The nanobody covered a patch on a fimbrial biogenesis chaperone from Enterobacterales, where an exposed tryptophan and its hydrophobic neighbours lay beside a short, positively charged helix.

Target (possibly one domain of the protein): MASQLSFRREGNVLIAENPTPYWLTFSRLHVGASEMDKAQLRLMVPPKGQRQYRLPEGATGKVSWQLIDEDGWDTPFKHQNL

Starting nanobody: QVQLVESGGGSVQAGGSLRLSCAASGSDFGIDLMGWYRQAPGKQRELVAAIDSVGVTSYADFVKGRFTISRDNAKNTVYLQMNSLKPEDTAVYYCKAIILDDGPPIRLYQYWGQGTQVTVSS

This is the structural model for those sequences.
Amino acid sequence: MASQLSFRREGNVLIAENPTPYWLTFSRLHVGASEMDKAQLRLMVPPKGQRQYRLPEGATGKVSWQLIDEDGWDTPFKHQNL
Amino acid sequence: QVQLVESGGGSVQAGGSLRLSCAASGSDFGIDLMGWYRQAPGKQRELVAAIDSVGVTSYADFVKGRFTISRDNAKNTVYLQMNSLKPEDTAVYYCKAIILDDGPPIRLYQYWGQGTQVTVSS
């Protein structure tokens, strides 16, 4: 189910796309070595929707992430080529 | 300690309207997600609607445009306007709040209200 979360990049904007019926919370999100700012991670990805995150300049590489499950535990890291 | 106080429940005839309110107190920080769940006798508790800190909303499919969630950030209060009520909407309605804490790992705290009864008669 969490594996249906996908990403696309438009310039310095990373777009998370959530096809699930659940509000999704990242515990970690990064592109290559560029860790996403913690303040932005307070923005959940809404059900059947998307959320945009601003990347630091020069961010390159795969997107990697962990979610918080309903028990408060980090899910395994996943990654995707952008 | 965050406390959630619900109001606005009651009895109404089918086709009628009710407005639920839920006020959150005890937090110096904004609440990241507020929402409503309901539980009818013999059924599992189910999401009705939620709204995040920037006003993005979600609704369960059974709502079909009949309910509207809104929030007043200055009062830390969420509202559920319930229109065109049906007997199958009869349930205890619970307010829920989610607060995210900083850090890796980010921590998620959940708070629930005591519930308010909504009864819709035909």
């Amino acid at each position: 189910m969490a594996s249906q979360l996908s990403f696309r990049r438009e310039g310095n904007v990373l777009i998370a796309e959530n096809p699930t019926p659940y509000w999704l919370t990242f515990s970690r999100l990064h592109v290559g070595a560029s860790e996403m700012d913690k303040a932005q991670l307070r923005l959940m990805v809404p059900p059947k929707g998307q959320r945009q995150y601003r990347l630091p300049e020069g961010a390159t590489g795969k997107v990697s992430w962990q979610l918080i499950d309903e028990d408060g535990w980090d899910t395994p890291f996943k990654h995707q080529n952008l | 300690q965050v406390q959630l106080v619900e109001s606005g429940g009651g009895s109404v005839q089918a086709g009628g309207s009710l407005r639920l309110s839920c006020a959150a107190s005890g937090s110096d920080f904004g609440i990241d997600l507020m929402g409503w769940y309901r539980q009818a006798p013999g059924k599992q508790r189910e999401l009705v609607a939620a709204i995040d800190s920037v006003g993005v909303t979600s609704y369960a499919d059974f709502v079909k445009g009949r309910f509207t969630i809104s929030r007043d950030n200055a009062k830390n209060t969420v509202y559920l306007q319930m229109n065109s009520l049906k007997p199958e909407d009869t349930a205890v309605y619970y307010c829920k709040a989610i607060i995210l804490d900083d850090g890796p790992p980010i921590r998620l705290y959940q708070y629930w209200g005591q519930g308010t009864q909504v009864t819709v008669s035909s």

Numbering is sequential along each chain, with no antibody scheme. All structures and binding changes here came from a computer model judging predicted interfaces, and none was measured. Changed residues always belong to the nanobody, and the partners they touch belong to the target.

## Step 1: positions 32, 100 and 106

Asp32Glu altered a salt bridge partner of Arg42. Leu100Met replaced a residue that lay against Thr25 and Arg42 and made a backbone hydrogen bond with the latter, while Ile106Pro replaced one touching Leu41 and Ile68. Computed binding went down. The model could not place this variant reliably, leaving the cause open.

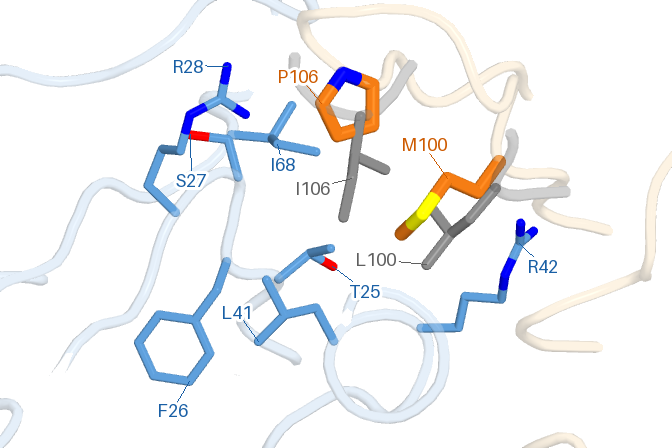
Leu100Met and Ile106Pro near the target's Thr25, Leu41, Arg42 and Ile68, with old side chains gray, new ones orange and target residues blue. In every panel, a dashed line is a polar contact in that particular model; a bond that most other predictions lack is treated as absent in the text.

## Step 2: positions 33, 56 and 101

Leu33Met and Val56Ile changed two neighbours of the target's Trp23, which also touched Met44 and Pro46 respectively. Asp101Asn changed a residue that grazed Arg42. The set was predicted to weaken binding greatly, and no dependable complex emerged to show why such conservative swaps mattered.

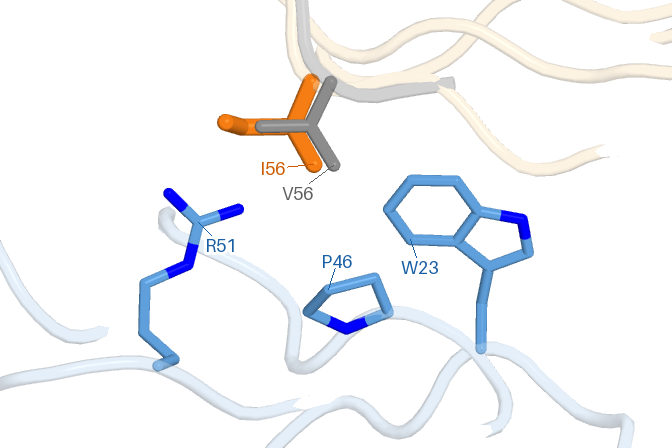
Val56Ile beside the target's Trp23, Pro46 and Arg51.

## Step 3: positions 33 and 104

Leu33Tyr put a ring where leucine met Trp23 and Met44, and Pro104Tyr put another where proline brushed Lys38. This was predicted to be very damaging. The binding mode became uncertain, possibly because leucine's fit against the tryptophan was hard to reproduce.

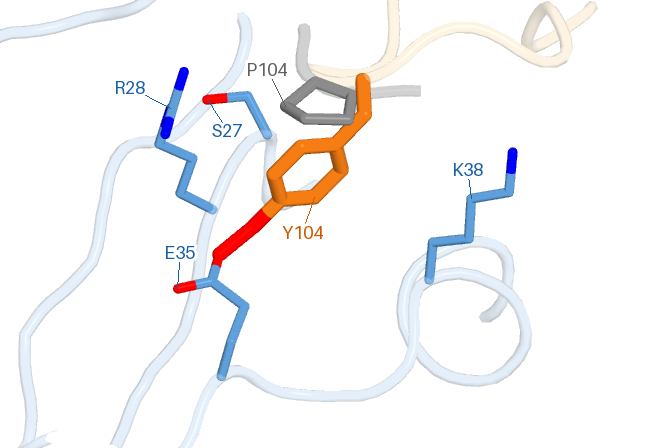
Pro104Tyr near the target's Arg28, Glu35 and Lys38.

## Step 4: positions 56, 58 and 106

Val56Leu, Ser58Tyr and Ile106Trp enlarged three side chains. The valine had touched Trp23 and Pro46, the serine Trp23 and Pro47, and the isoleucine Leu41 and Ile68. The combination was predicted to be harmful.

Trp106 spread across Ser27, Lys38, Arg42 and Ile68, and the nanobody's Val54 reached Leu43. However, Tyr58 lacked serine's hydrogen bond to Trp23, and both Leu56 and the nanobody's Asp52 came off that ring. The losses around the tryptophan probably outweighed the gains.

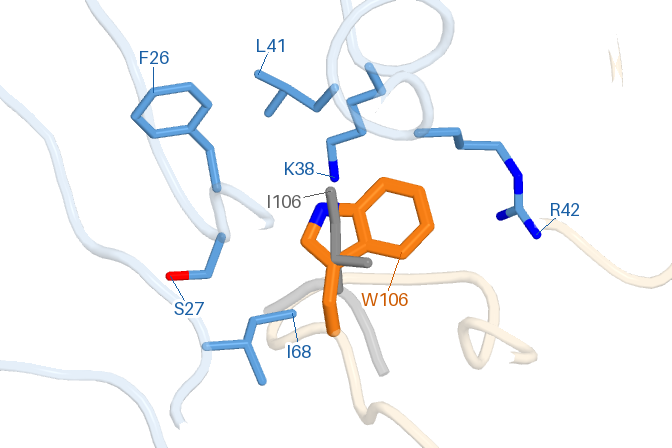
Ile106Trp among the target's Ser27, Lys38, Leu41, Arg42 and Ile68.

## Step 5: positions 28, 106 and 108

Asp28Thr changed a nanobody residue with no lasting contact, while Ile106Leu and Leu108Pro changed two that rested on Ile68, the former also on Leu41. Computed binding stayed about level, and the changes were not kept. Leu106 shifted to Lys38, Leu41 and Arg42 while Pro108 still covered Ile68, suggesting some freedom in this hydrophobic packing.

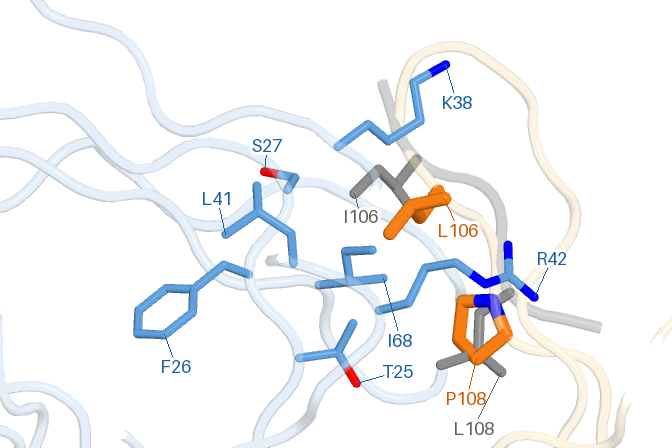
Ile106Leu and Leu108Pro near the target's Lys38, Leu41, Arg42 and Ile68.

## Step 6: positions 32 and 98

Asp32Pro removed a salt bridge to Arg42, and Ile98Lys lengthened a residue that just reached Met44. The pair was predicted to be tolerated but was not adopted. Pro32 only skimmed Arg42 and Met44, while Lys98 settled against Met44. Either the bridge mattered little or the new packing made up for it.

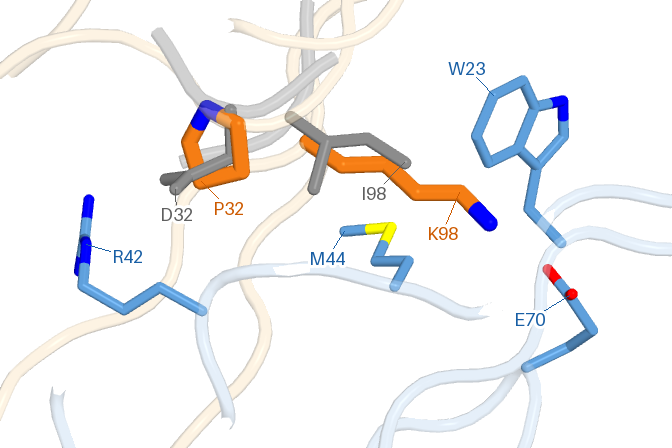
Ile98Lys and Asp32Pro near the target's Trp23, Arg42 and Met44.

## Step 7: positions 56 and 102

Val56Thr added a hydroxyl where valine touched Trp23 and Pro46, and Asp102Gln neutralized a salt bridge partner of Arg42. These were predicted to strengthen binding, and both entered the working design.

Thr56, nearly valine's shape, kept the packing and hydrogen-bonded to Arg51. Gln102 lay along Lys38 and Arg42. The nanobody's Val54 also gained Leu43, and its Ile106 gained Ser27 and Lys38. Closer fit plausibly repaid the lost charge pair, though neither change was tested alone.

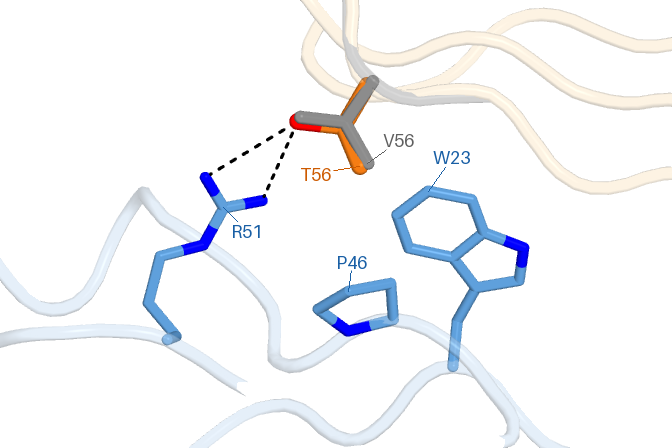
Val56Thr beside the target's Trp23, Pro46 and Arg51.

## Step 8: positions 102, 104 and 108

Gln102Asp reversed the recent change against Lys38 and Arg42. With it came Pro104Glu, at the fringe of Lys38, and Leu108Lys, on Ile68. Computed binding hardly moved, so the working design stood. Glu104 formed salt bridges with Arg28 and Lys38, and Lys108 still touched Ile68, but Asp102 lost Arg42. Gains and losses may have cancelled.

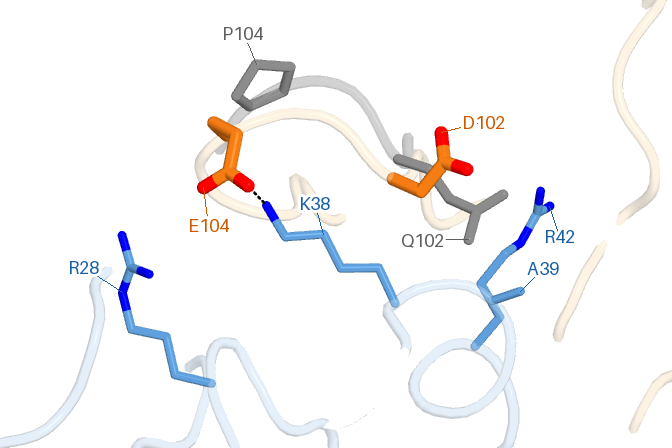
Gln102Asp and Pro104Glu near the target's Arg28, Lys38 and Arg42.

## Step 9: positions 30, 33 and 108

Gly30Ile added bulk at the edge of Arg42, Leu33Ile reshaped the contact with Trp23 and Met44, and Leu108Pro again changed the residue on Ile68. Computed binding fell steeply, with no trustworthy docking. Since Pro108 had been accommodated in step 5, suspicion fell more on the two CDR1 changes.

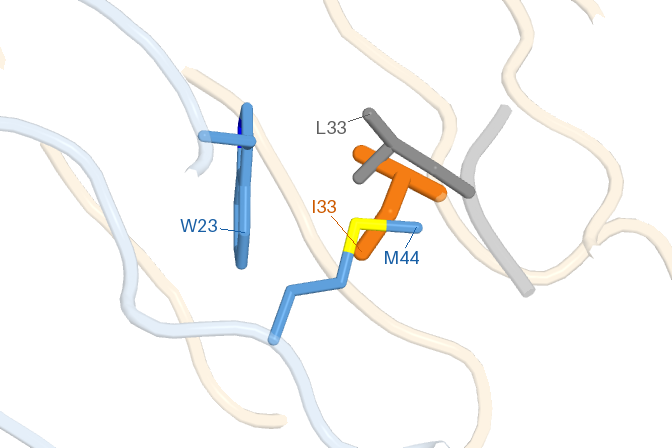
Leu33Ile beside the target's Trp23 and Met44.

## Step 10: positions 33, 100 and 104

Leu33Phe and Leu100Thr replaced the leucines on Trp23 and Met44 and on Thr25 and Arg42, while Pro104Met changed a slight contact with Lys38. They were predicted to be highly damaging. The complex was too uncertain to interpret, though disturbing both leucines at once was a plausible cause.

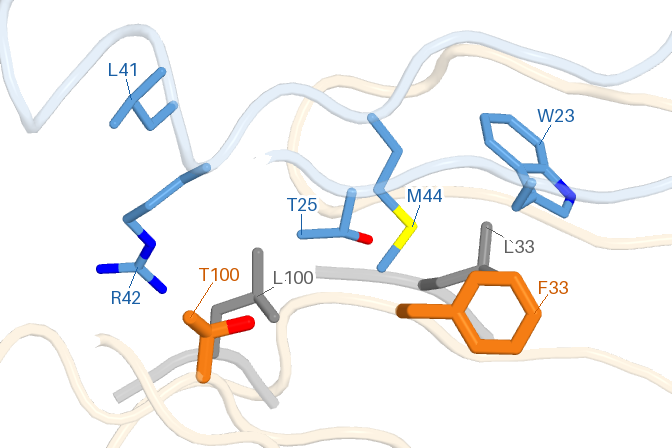
Leu33Phe and Leu100Thr near the target's Trp23, Thr25, Arg42 and Met44.

## Step 11: positions 52 and 108

Asp52Ile replaced a residue that touched Trp23 and formed a salt bridge with Arg51, and Leu108Ile altered the contact with Ile68. A large drop in computed binding followed, and no clear orientation was found. Position 108 had already accepted proline and lysine, making the lost aspartate the likelier cause.

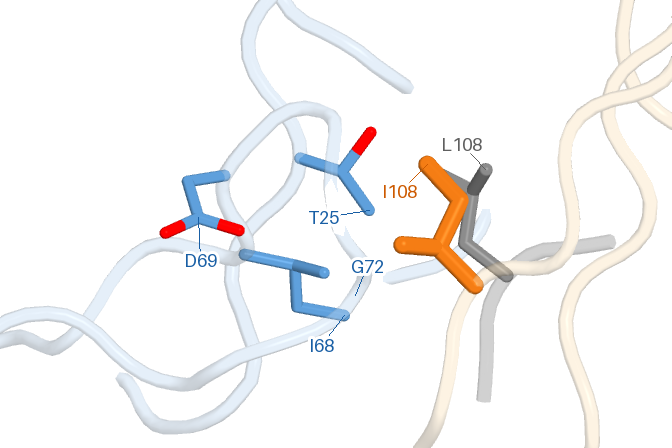
Leu108Ile near the target's Thr25 and Ile68.

## Step 12: positions 52 and 102

Asp52Asn kept the shape of Arg51's partner but removed its charge, and Gln102His put a ring where glutamine lay along Lys38 and Arg42. The pair was predicted to weaken binding severely. No reliable structure resulted, but the outcome suggested that charge mattered at 52, although histidine may have contributed.

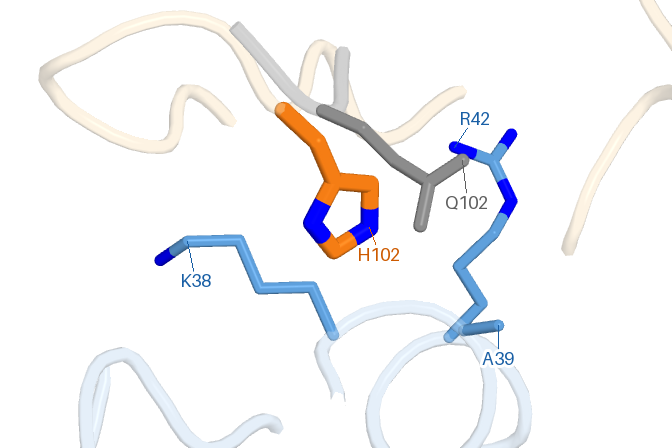
Gln102His beside the target's Lys38, Ala39 and Arg42.

## Step 13: positions 52, 100 and 102

Asp52Trp replaced the acid beside Trp23 and Arg51, Leu100Asn made the contact with Thr25 and Arg42 polar, and Gln102Leu made the one with Lys38 and Arg42 hydrophobic. This was predicted to be very harmful. The model again settled on no placement, as with the earlier replacements of Asp52 or Leu100.

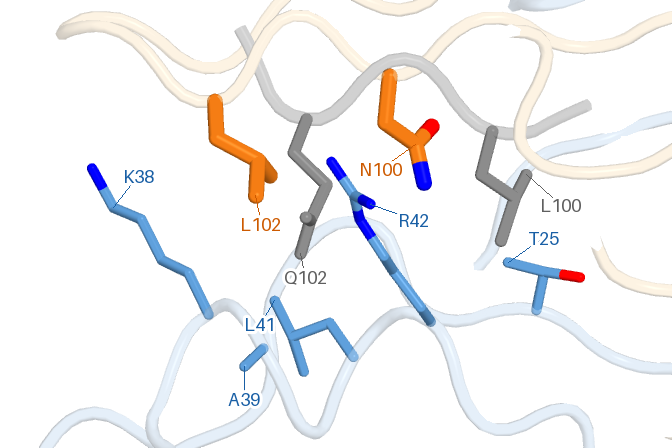
Leu100Asn and Gln102Leu near the target's Thr25, Lys38 and Arg42.

## Step 14: positions 30, 104 and 105

Gly30Asn and Pro104Asp changed residues that only brushed Arg42 and Lys38 respectively, and Pro105Lys changed one with no stable partner. Computed binding went up, and all three were carried forward.

Asp104 and the nanobody's Gly103 made backbone hydrogen bonds with Lys38. Lys105 lightly touched Lys38 and Asp74, and Asn30 stayed marginal. Removing consecutive prolines may have let CDR3 bend toward the target's helix.

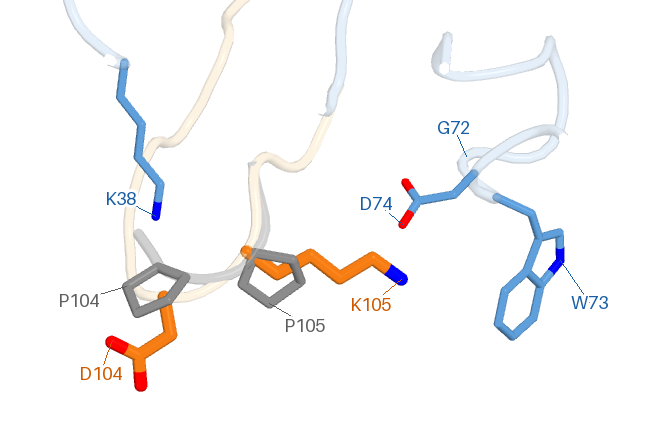
Pro105Lys and Pro104Asp near the target's Lys38 and Asp74.

## Step 15: positions 30 and 101

Asn30Gly restored glycine at the edge of Arg42, and Asp101Glu lengthened a residue with no persistent contact. The pair was predicted to be advantageous and joined the working design.

Neither residue gained a partner, so the effect was presumably indirect. In CDR3, Gln102 reached Ala39, Asp104 now paired with Arg28, Lys105 lay against Arg28 and bridged to Asp74, and Ile106 formed a backbone-to-backbone hydrogen bond with Ser27. Meanwhile, Thr56 lost its hydrogen bond to Arg51, and Gln102 lost those to Lys38 and Arg42.

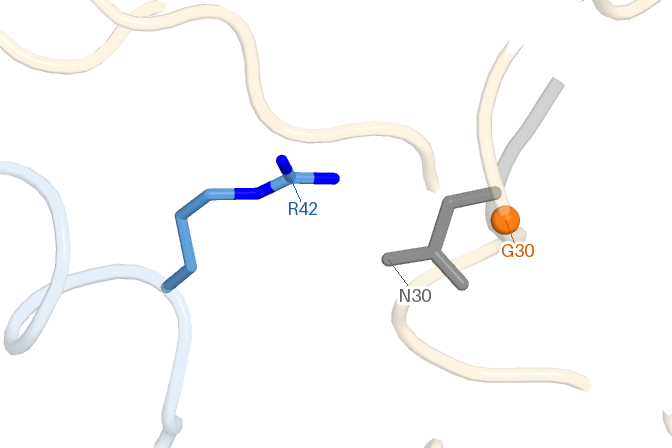
Asn30Gly near the target's Arg42.

## Step 16: positions 57, 104 and 108

Thr57Met changed a glancing contact with Trp23, Asp104Gln removed the salt bridge to Arg28, and Leu108Pro replaced a leucine now touching both Thr25 and Ile68. Computed binding declined.

Met57 stayed peripheral, Gln104 merely grazed Lys38, and Pro108 kept only Ile68. Lys105 also came off Arg28, and Ile106 lost Lys38 and its Ser27 hydrogen bond. The loop's new arrangement apparently depended on the acid, the leucine or both.

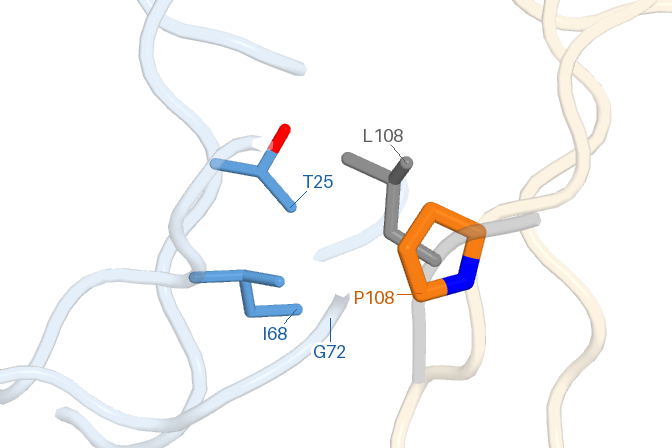
Leu108Pro near the target's Thr25 and Ile68.

## Step 17: positions 105 and 110

Lys105Tyr replaced the residue lying on Ser27 and Arg28 and bridging to Asp74, while Gln110Tyr changed one that skimmed Glu70. They were predicted to weaken binding.

Tyr105 found no steady partner, and Tyr110 only brushed Asp69 and Glu70. Hydrogen bonds to Arg51 and Lys38 returned, but Ile106's bond to Ser27 vanished, as did Leu100's contact with Thr25 and Gln102's with Ala39. The lysine had probably helped hold CDR3 in place.

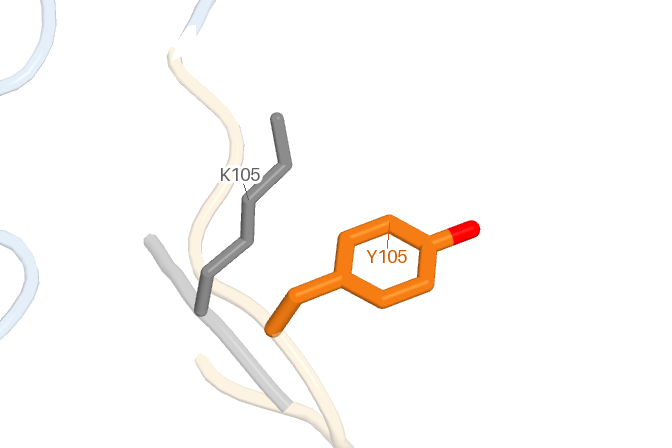
Lys105Tyr, with the old binder laid onto the new pose and no target residue close enough to be drawn.

## Step 18: positions 30, 32 and 33

Gly30Ala added a methyl near Arg42, Asp32Asn neutralized that arginine's salt bridge partner, and Leu33Lys put a charge against Trp23 and Met44. The trio was predicted to be harmful.

Ala30 remained marginal, Asn32 hydrogen-bonded to the Arg42 backbone, and Lys33 kept leucine's partners. The nanobody's Lys96 gained a salt bridge with Glu70, while its Leu108 lost Thr25. Given step 6, a charge on the hydrophobic patch seemed a likelier cost than the missing Asp32 bridge.

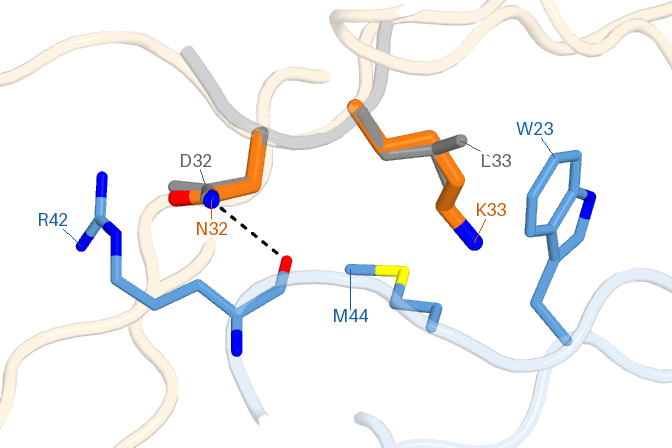
Leu33Lys and Asp32Asn near the target's Trp23, Arg42 and Met44.

## Step 19: positions 50 and 100

Ala50Asp introduced an acid where alanine touched Trp23, and Leu100Gly removed the side chain lying on Thr25 and Arg42. Computed binding dropped sharply, and the model gave no credible complex. Burying a charge or leaving a cavity could each have been responsible.

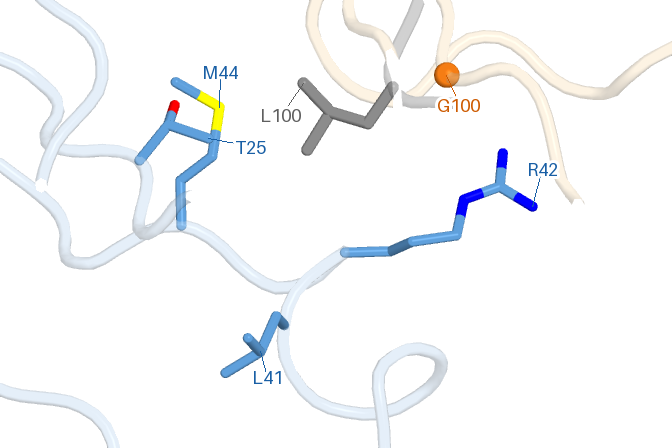
Leu100Gly near the target's Thr25, Leu41, Arg42 and Met44, with the variant laid onto the earlier design's pose.

## The overall result

The best design came from step 15 and carried Val56Thr, Asp101Glu, Asp102Gln, Pro104Asp and Pro105Lys. It was predicted to bind far better than the start, with a confidently modelled interface.

Final nanobody: QVQLVESGGGSVQAGGSLRLSCAASGSDFGIDLMGWYRQAPGKQRELVAAIDSVGTTSYADFVKGRFTISRDNAKNTVYLQMNSLKPEDTAVYYCKAIILEQGDKIRLYQYWGQGTQVTVSS

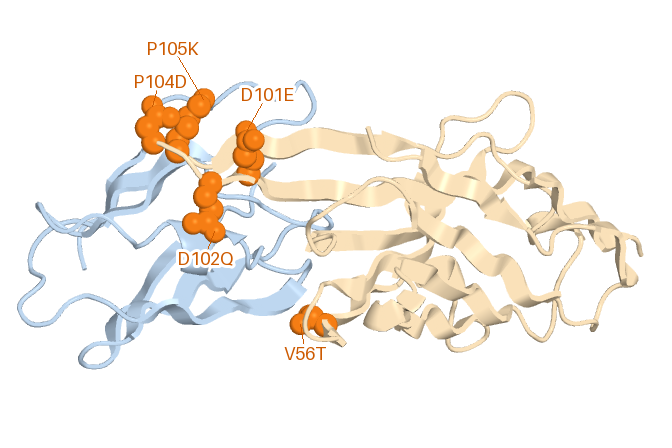
The whole final complex, with the target pale blue, the nanobody pale orange and side chains that differ from the start as orange spheres.

## What this target wants

The predictions favored a compact cradle for the target's Trp23: leucine at nanobody position 33, alanine at 50, aspartate at 52 pairing with Arg51, threonine at 56 and a hydrogen-bonding serine at 58. Leucine at 100 covered Thr25 and Arg42. Every variant replacing Leu33, Asp52 or Leu100 had lower computed binding, though other changes always came along.

The gains appeared largely in CDR3. There the model favored glutamine at 102 along the target's helix, an acid at 104 for Arg28, lysine at 105 for Asp74, and aliphatic residues at 106 and 108 over Leu41, Thr25 and Ile68. Salt bridges to Arg42 looked more negotiable. The predictions argued against adding bulk or charge around Trp23, neutralizing position 52, and giving up the charged pair at 104 and 105 that appeared to hold the loop against Ser27.